Interviewer: The target is a YdhG-like domain-containing protein, with this sequence: MTFARDPRVDDYIGALPAWQQEICERVRGLIHDADPAVVETIKRTVQPYFVLDGNVCALLAARDHVNVFLYDGAMVPDPEGIITAGHDNATARTVAFREGEPINERALLAMFRAIIANNRAGGWRKLKADPDRRPGL

The starting antibody Fv, numbered sequentially along each chain, is: VH: QVQLKESGPGLVAPSQSLSITCTVSGLSNTPSFDNWVRQPPGKGLEWLGMIWYRDEKNYNSTLKSRLSISKDNSKSQIFLKMNSLQTIDDARYYCVRMGLSPSQPTYWGQGTLVTVSA VL: QAVVTQESALTTSPGETVTLTCRSSTGAVTEEYIANWVQEKPDHLFTGLIGATSNRLPGVPARFSGSLIGDKAALTITGAQTEDEAIYFCALYGDNGIVFGGGTKLTVL

Backbone model:
Amino acid sequence: MTFARDPRVDDYIGALPAWQQEICERVRGLIHDADPAVVETIKRTVQPYFVLDGNVCALLAARDHVNVFLYDGAMVPDPEGIITAGHDNATARTVAFREGEPINERALLAMFRAIIANNRAGGWRKLKADPDRRPGL
Amino acid sequence: QVQLKESGPGLVAPSQSLSITCTVSGLSNTPSFDNWVRQPPGKGLEWLGMIWYRDEKNYNSTLKSRLSISKDNSKSQIFLKMNSLQTIDDARYYCVRMGLSPSQPTYWGQGTLVTVSA
Amino acid sequence: QAVVTQESALTTSPGETVTLTCRSSTGAVTEEYIANWVQEKPDHLFTGLIGATSNRLPGVPARFSGSLIGDKAALTITGAQTEDEAIYFCALYGDNGIVFGGGTKLTVL
């Protein structure tokens, strides 16, 4: 599986403990599997961001977990309940992974695909205003 | 361990340029970000800018037109240049090394006092 | 640009728990953001305490912890000591770089 790597994202991940590197590289692979047009960048000074017609997700490694921040994740179905935080936020959602925790790759990939579909359709704010335009993935 | 030391001019005439050197000892091979921060007398901290270890730079937007950050990895030095100094630029200037990993320490230099005087 | 707001001053006593907060003018401080905490003691002695919102940096006493409380970043000192009397700055990573709060002067009586 190959994709265009941003060296700054490589550096961020490479500076982490091995278990966090594994999580970040697995998630990185999934977001690129969701759509080959996904681009890596750095935002908020040092954070890895993944973008396609807007933000899709961001990574933040904390002491005991890795956060995958889902942009506009409130508009994304979560039938398997993988979102761990952000339910009191209007738009943002977080999936947190701790050491040894399995990644539900199928569910996470589906969420990335749904966010990307919303971005390509003009963003969640536009979709919320006209529900009949939702792409439905 | 990693230590940072700033070396600057002390006094700068109004409208002149400031150059400060941060010398880093106790080398680390872990990727990091080097920052410049200042503290005016009796006031809080103001971030000036940073240089990524791959030479990418980011500047405080209000000061960007007057700032230049660079480095020389062969000498383990980071440089700050600021143009067109006025008395509002009086401050203690610090270099700060921050790690990318959540378990890496943050290192502060002792700072160097810069006074802009007529 | 974002304004980062902290309590200007707080007073506590040895052995008490005190919490300092850090708010951004641009919205809630969420799990997406990096919030750092730095201690300033006389004379101009700066020590990093917390990185990535909750990660206690090496060598920092266990009584210091970082968290999110509501829509703010927080520094909690559990069992404050007289040597904790200092100025505490939060720093938030934003799109235009790092923004420091105004600092909280903590007095320990």

Designer: All structures and binding outcomes here are model predictions, not assay measurements.

Interviewer: What does light Glu32→Gln do in CDR-L1?

Designer: Predicted binding is improved, and this becomes the incumbent. Glutamate forms a salt bridge with target Arg44 and hydrogen bonds with Gln47 and Tyr71. Glutamine gives those up, still rests against Phe69, and makes a backbone hydrogen bond to Arg44. A neutral amide may be easier to bury here than a charge.

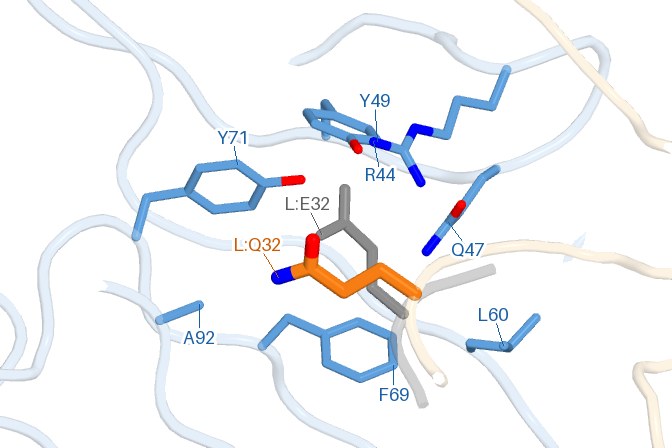
Light Glu32→Gln near target Arg44, Gln47, Phe69 and Tyr71, with the old side chain gray, the new one orange and target residues blue. The close-ups each come from a single predicted structure, whose polar contacts are dashed; the text counts only contacts that most of the models share.

Interviewer: And heavy Ser103→Phe / light Tyr33→His, in CDR-H3 and CDR-L1?

Designer: The predicted effect is positive, so both carry forward. Serine only grazes target Pro17, whereas phenylalanine lies against Pro17, Gln20 and Arg63, plausibly filling unused space. Light 33 leaves target Arg44 to contact Leu137 and hydrogen-bond to the Gly136 backbone. Either substitution could be responsible.

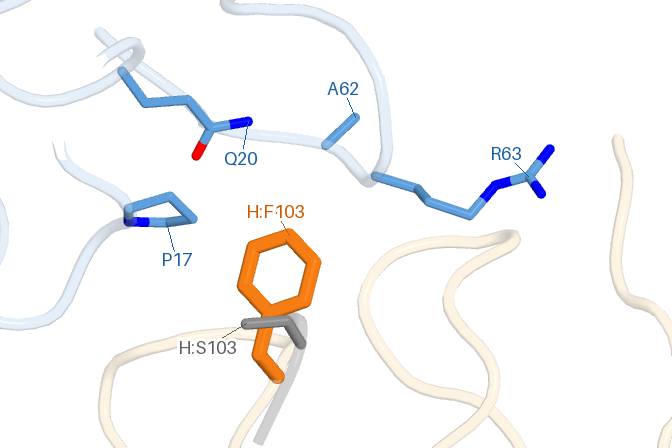
Heavy Ser103→Phe near target Pro17, Gln20 and Arg63.

Interviewer: What about light Ile34→Ala, also in CDR-L1?

Designer: Predicted binding is essentially unchanged, and the incumbent stays. Isoleucine contacts target Gln47 and Leu60, while alanine hardly reaches Leu60. New hydrogen bonds elsewhere, including light Gln32 to target Tyr71, may offset the loss.

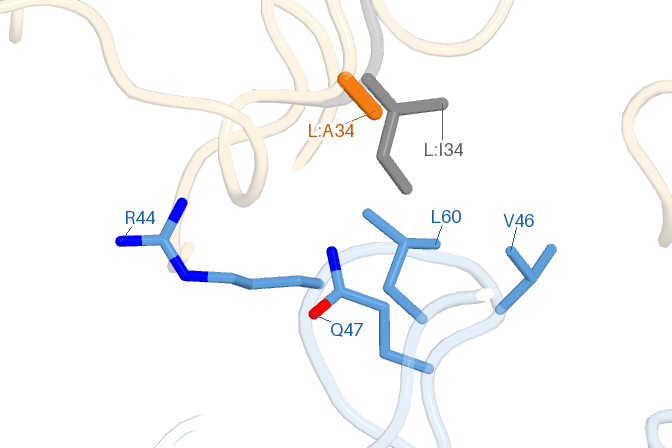
Light Ile34→Ala near target Gln47 and Leu60.

Interviewer: Suppose both CDR3 loops change, with heavy Ser101→Arg / light Tyr93→Arg?

Designer: That variant is expected to be a weaker binder. Heavy Arg101 keeps the hydrogen bond to the target's Ala15 backbone but loses serine's close fit there. Light 93 trades tyrosine's packing against target Thr45 and Val46 for contact with Arg44 and a hydrogen bond to Thr45. The pose also shifts. Long, charged side chains may fit poorly, though neither is isolated.

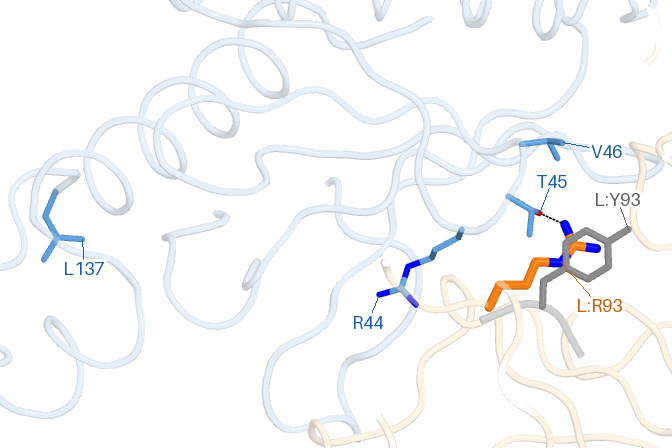
Light Tyr93→Arg near target Arg44, Thr45 and Val46.

Interviewer: How does light Gln32→Val fare?

Designer: It is computed to be unfavorable. Valine still touches target Arg44 and Phe69, but its side chain cannot form the hydrogen bonds that glutamine makes in the incumbent with Gln47 and Tyr49. The backbone hydrogen bonds go too. Nonpolar contact alone seems insufficient here.

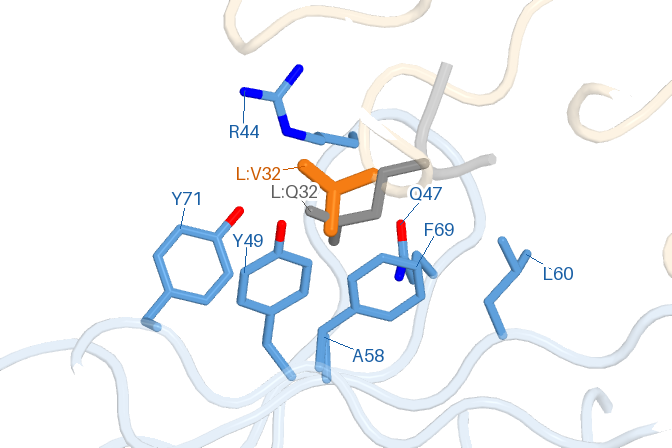
Light Gln32→Val near target Arg44, Gln47, Tyr49 and Phe69.

Interviewer: And light Asp95→Glu, in CDR-L3?

Designer: The predicted effect is neutral, so aspartate stays. Its salt bridge with target Arg44 fades to a marginal contact with the longer glutamate. That bridge may be worth little, or a new hydrogen bond from heavy Trp52 to the target's Thr45 backbone may compensate.

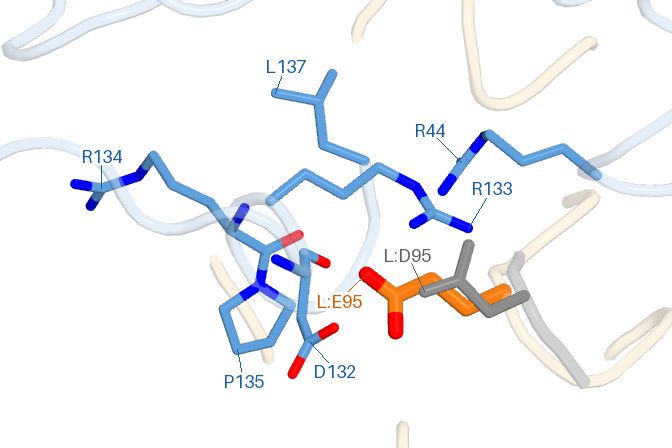
Light Asp95→Glu near target Arg44, Arg133 and Leu137.

Interviewer: What happens with light Gln32→Glu / Ile34→Leu?

Designer: Predicted binding is reduced. Glutamate retains contact with target Phe69 but none of glutamine's hydrogen bonds, and leucine keeps Leu60 while losing Gln47. The earlier preference for glutamine over glutamate points toward position 32, although leucine may contribute.

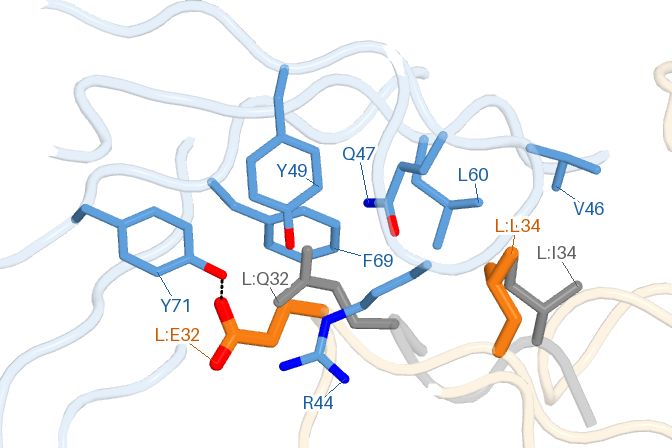
Light Gln32→Glu / Ile34→Leu near target Gln47, Tyr49, Leu60 and Phe69.

Interviewer: And light Gln32→Asp / Gly94→Asp, spanning CDR-L1 and CDR-L3?

Designer: The pair is expected to reduce affinity. Asp32 gains a salt bridge with target Arg44 and hydrogen-bonds to Gln47 and Tyr71, but loses the Tyr49 bond and the backbone bonds. Asp94, like glycine, only skims Arg44 and Thr45. Burying either charge could cost more than the bridge returns.

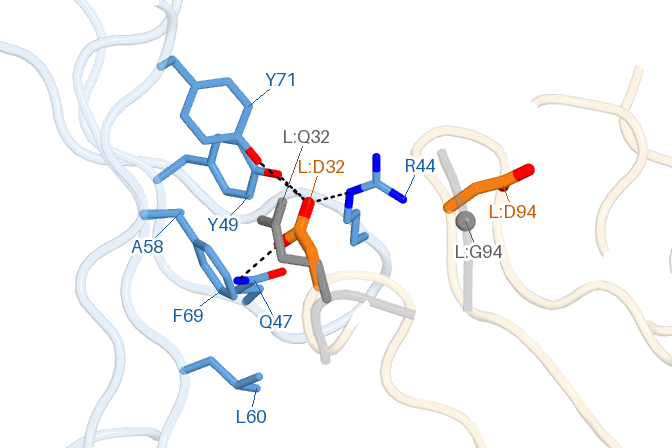
Light Gln32→Asp / Gly94→Asp near target Arg44, Gln47, Tyr49 and Tyr71.

Interviewer: What of light Tyr93→Ile / Asp95→Ile, both in CDR-L3?

Designer: This is expected to enhance affinity, and it becomes the incumbent. Ile93 preserves tyrosine's packing against target Thr45 and Val46, though not its backbone hydrogen bond to Arg44. Ile95 exchanges the Arg44 salt bridge for contact with Arg133 and Leu137, and light Gly97 gains a backbone hydrogen bond to target Thr45. Compact hydrophobic side chains may seat the loop better, but the credit belongs to the pair.

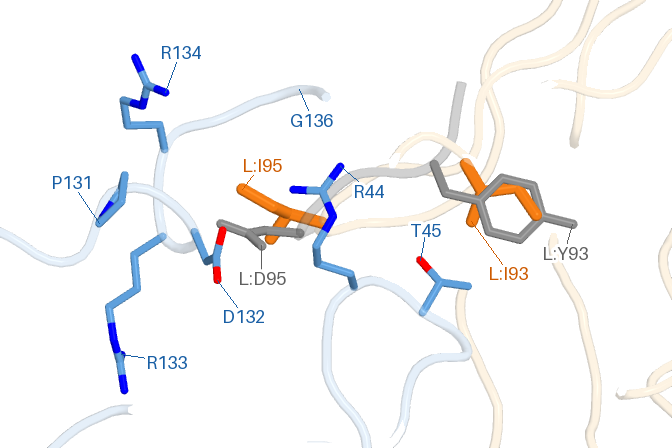
Light Tyr93→Ile / Asp95→Ile near target Arg44, Thr45 and Arg133.

Interviewer: Does light Asn55→Ser, in CDR-L2, matter?

Designer: Predicted binding stays about level, and asparagine is retained. It leans on target Arg63, which the shorter serine scarcely reaches, so that contact appears to contribute little.

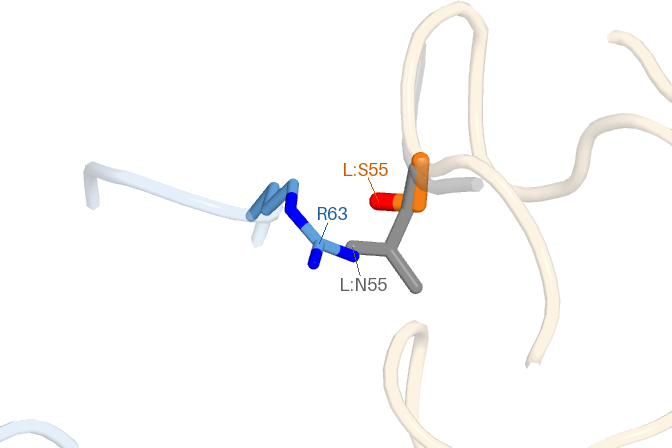
Light Asn55→Ser near target Arg63.

Interviewer: How about light Gln32→His / His33→Ser?

Designer: The predicted effect is negative. His32 keeps the hydrogen bonds to target Gln47 and Tyr49 and adds contact with Tyr71, so its contacts do not explain the drop. Ser33 loses histidine's contact with target Leu137 and only brushes Arg44. That is a plausible cause, but it is not isolated.

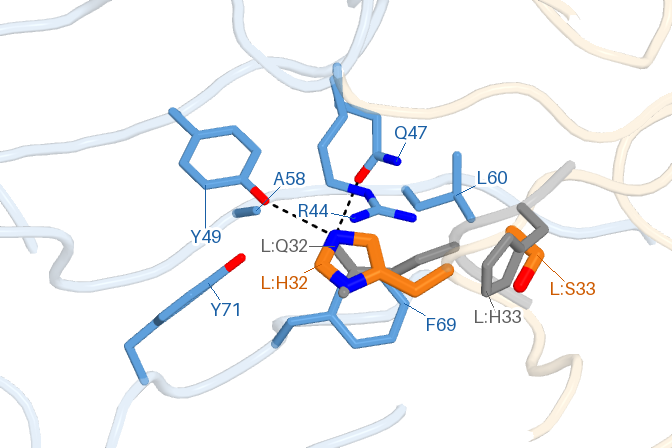
Light Gln32→His / His33→Ser near target Arg44, Gln47, Tyr49 and Tyr71.

Interviewer: And heavy Arg54→Tyr / light Gly94→Phe, in CDR-H2 and CDR-L3?

Designer: Predicted binding is greatly reduced. Tyrosine contacts target Pro7, Arg8 and Asp11, but replaces arginine's salt bridge to Asp11 with a hydrogen bond. Phe94 makes only faint contact with target Arg44, and the backbone hydrogen bonds from light 94 and Gly97 to target Thr45 disappear. Both sites could contribute.

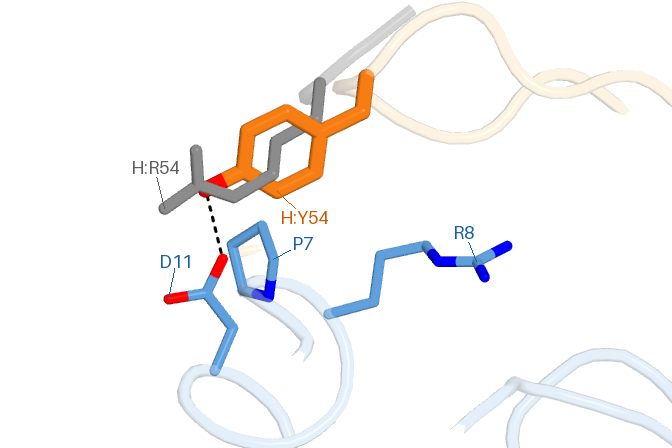
Heavy Arg54→Tyr near target Pro7, Arg8 and Asp11.

Interviewer: What if the combination is heavy Asn58→Arg, also in CDR-H2 / light Gly94→Phe?

Designer: It is computed to be unfavorable. Asn58 is only just within reach of target Thr45, and arginine finds no stable partner. Light 94 again loses its backbone bond to Thr45, while heavy Trp52 trades target Arg8 and Ile42 for Thr45. The shared phenylalanine is a suspect.

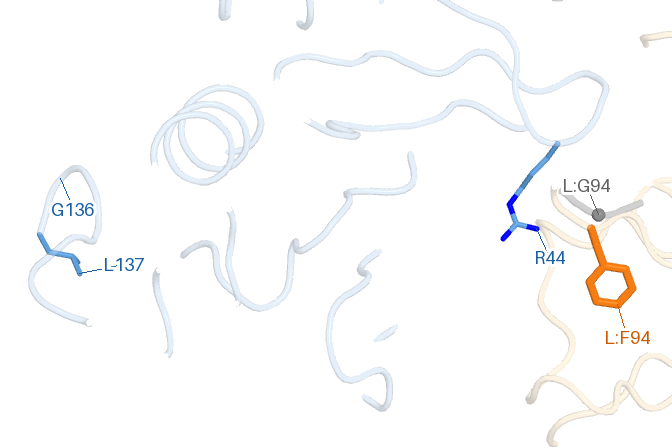
Light Gly94→Phe near target Arg44, Gly136 and Leu137.

Interviewer: And light Gly94→Phe alone?

Designer: It is expected to be a weaker binder than the incumbent. The ring hardly engages target Arg44, and light 94 and Gly97 both lose their backbone bonds to Thr45. Glycine probably permits a close approach or loop shape that a side chain disrupts. The larger drop alongside heavy Arg54→Tyr suggests that substitution carries its own cost.

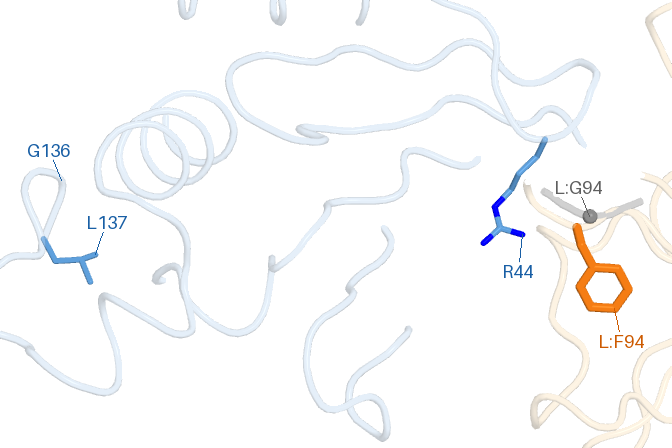
Light Gly94→Phe on its own, near target Arg44, Gly136 and Leu137.

Interviewer: What does heavy Tyr53→Phe / light Gly97→Glu do, in CDR-H2 and CDR-L3?

Designer: Predicted binding is reduced. Either ring at heavy 53 sits at the fringe of target Asp11. Glu97 loses glycine's backbone bond to target Thr45 and gains no firm contact, while heavy Phe103 loses target Gln20. The glycine substitution seems the likelier cause, though the pair leaves that open.

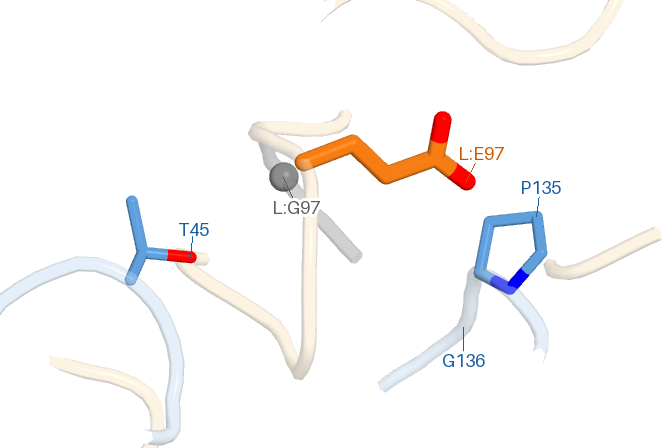
Light Gly97→Glu near target Thr45 and Gly136.

Interviewer: Which design comes out best overall?

Designer: The one with heavy Ser103→Phe and light Glu32→Gln / Tyr33→His / Tyr93→Ile / Asp95→Ile. Its predicted binding is greatly improved over the start, and its interface is modelled with confidence.

Its sequence is: VH: QVQLKESGPGLVAPSQSLSITCTVSGLSNTPSFDNWVRQPPGKGLEWLGMIWYRDEKNYNSTLKSRLSISKDNSKSQIFLKMNSLQTIDDARYYCVRMGLSPFQPTYWGQGTLVTVSA VL: QAVVTQESALTTSPGETVTLTCRSSTGAVTEQHIANWVQEKPDHLFTGLIGATSNRLPGVPARFSGSLIGDKAALTITGAQTEDEAIYFCALIGINGIVFGGGTKLTVL

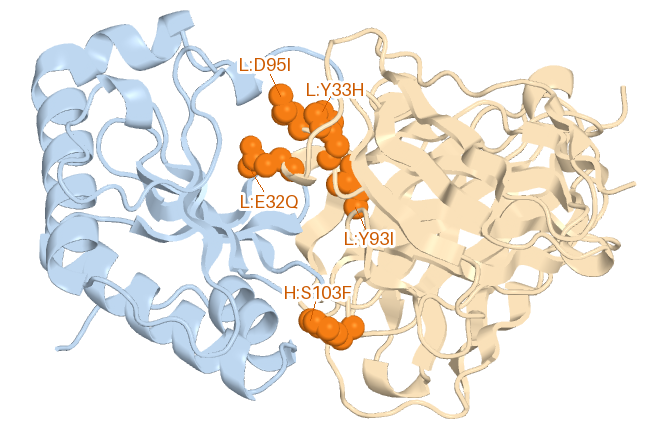
The final complex, with the target pale blue, the binder pale orange and side chains that differ from the start as orange spheres.

Interviewer: So what does this target want from a binder?

Designer: The predictions favor a neutral hydrogen-bonding side chain at light 32, with glutamine reaching target Gln47 and Tyr49. They favor glycine at light 94, and probably 97, for backbone bonding to target Thr45. Substitutions supported only in pairs point to isoleucines at light 93 and 95 against target Val46 and Leu137, histidine at light 33 beside Leu137, and phenylalanine at heavy 103 against Pro17.

On the heavy chain, they also favor keeping Arg54 paired with target Asp11. Trp52 covers target Arg8, Ile42 and Val46, but is never varied. Light 34 and 55 appear to tolerate smaller residues.

They disfavor valine or an acid at light 32, bulk at light 94, and arginines together at heavy 101 and light 93. A salt bridge to target Arg44 looks tempting, but the best predicted design does without one.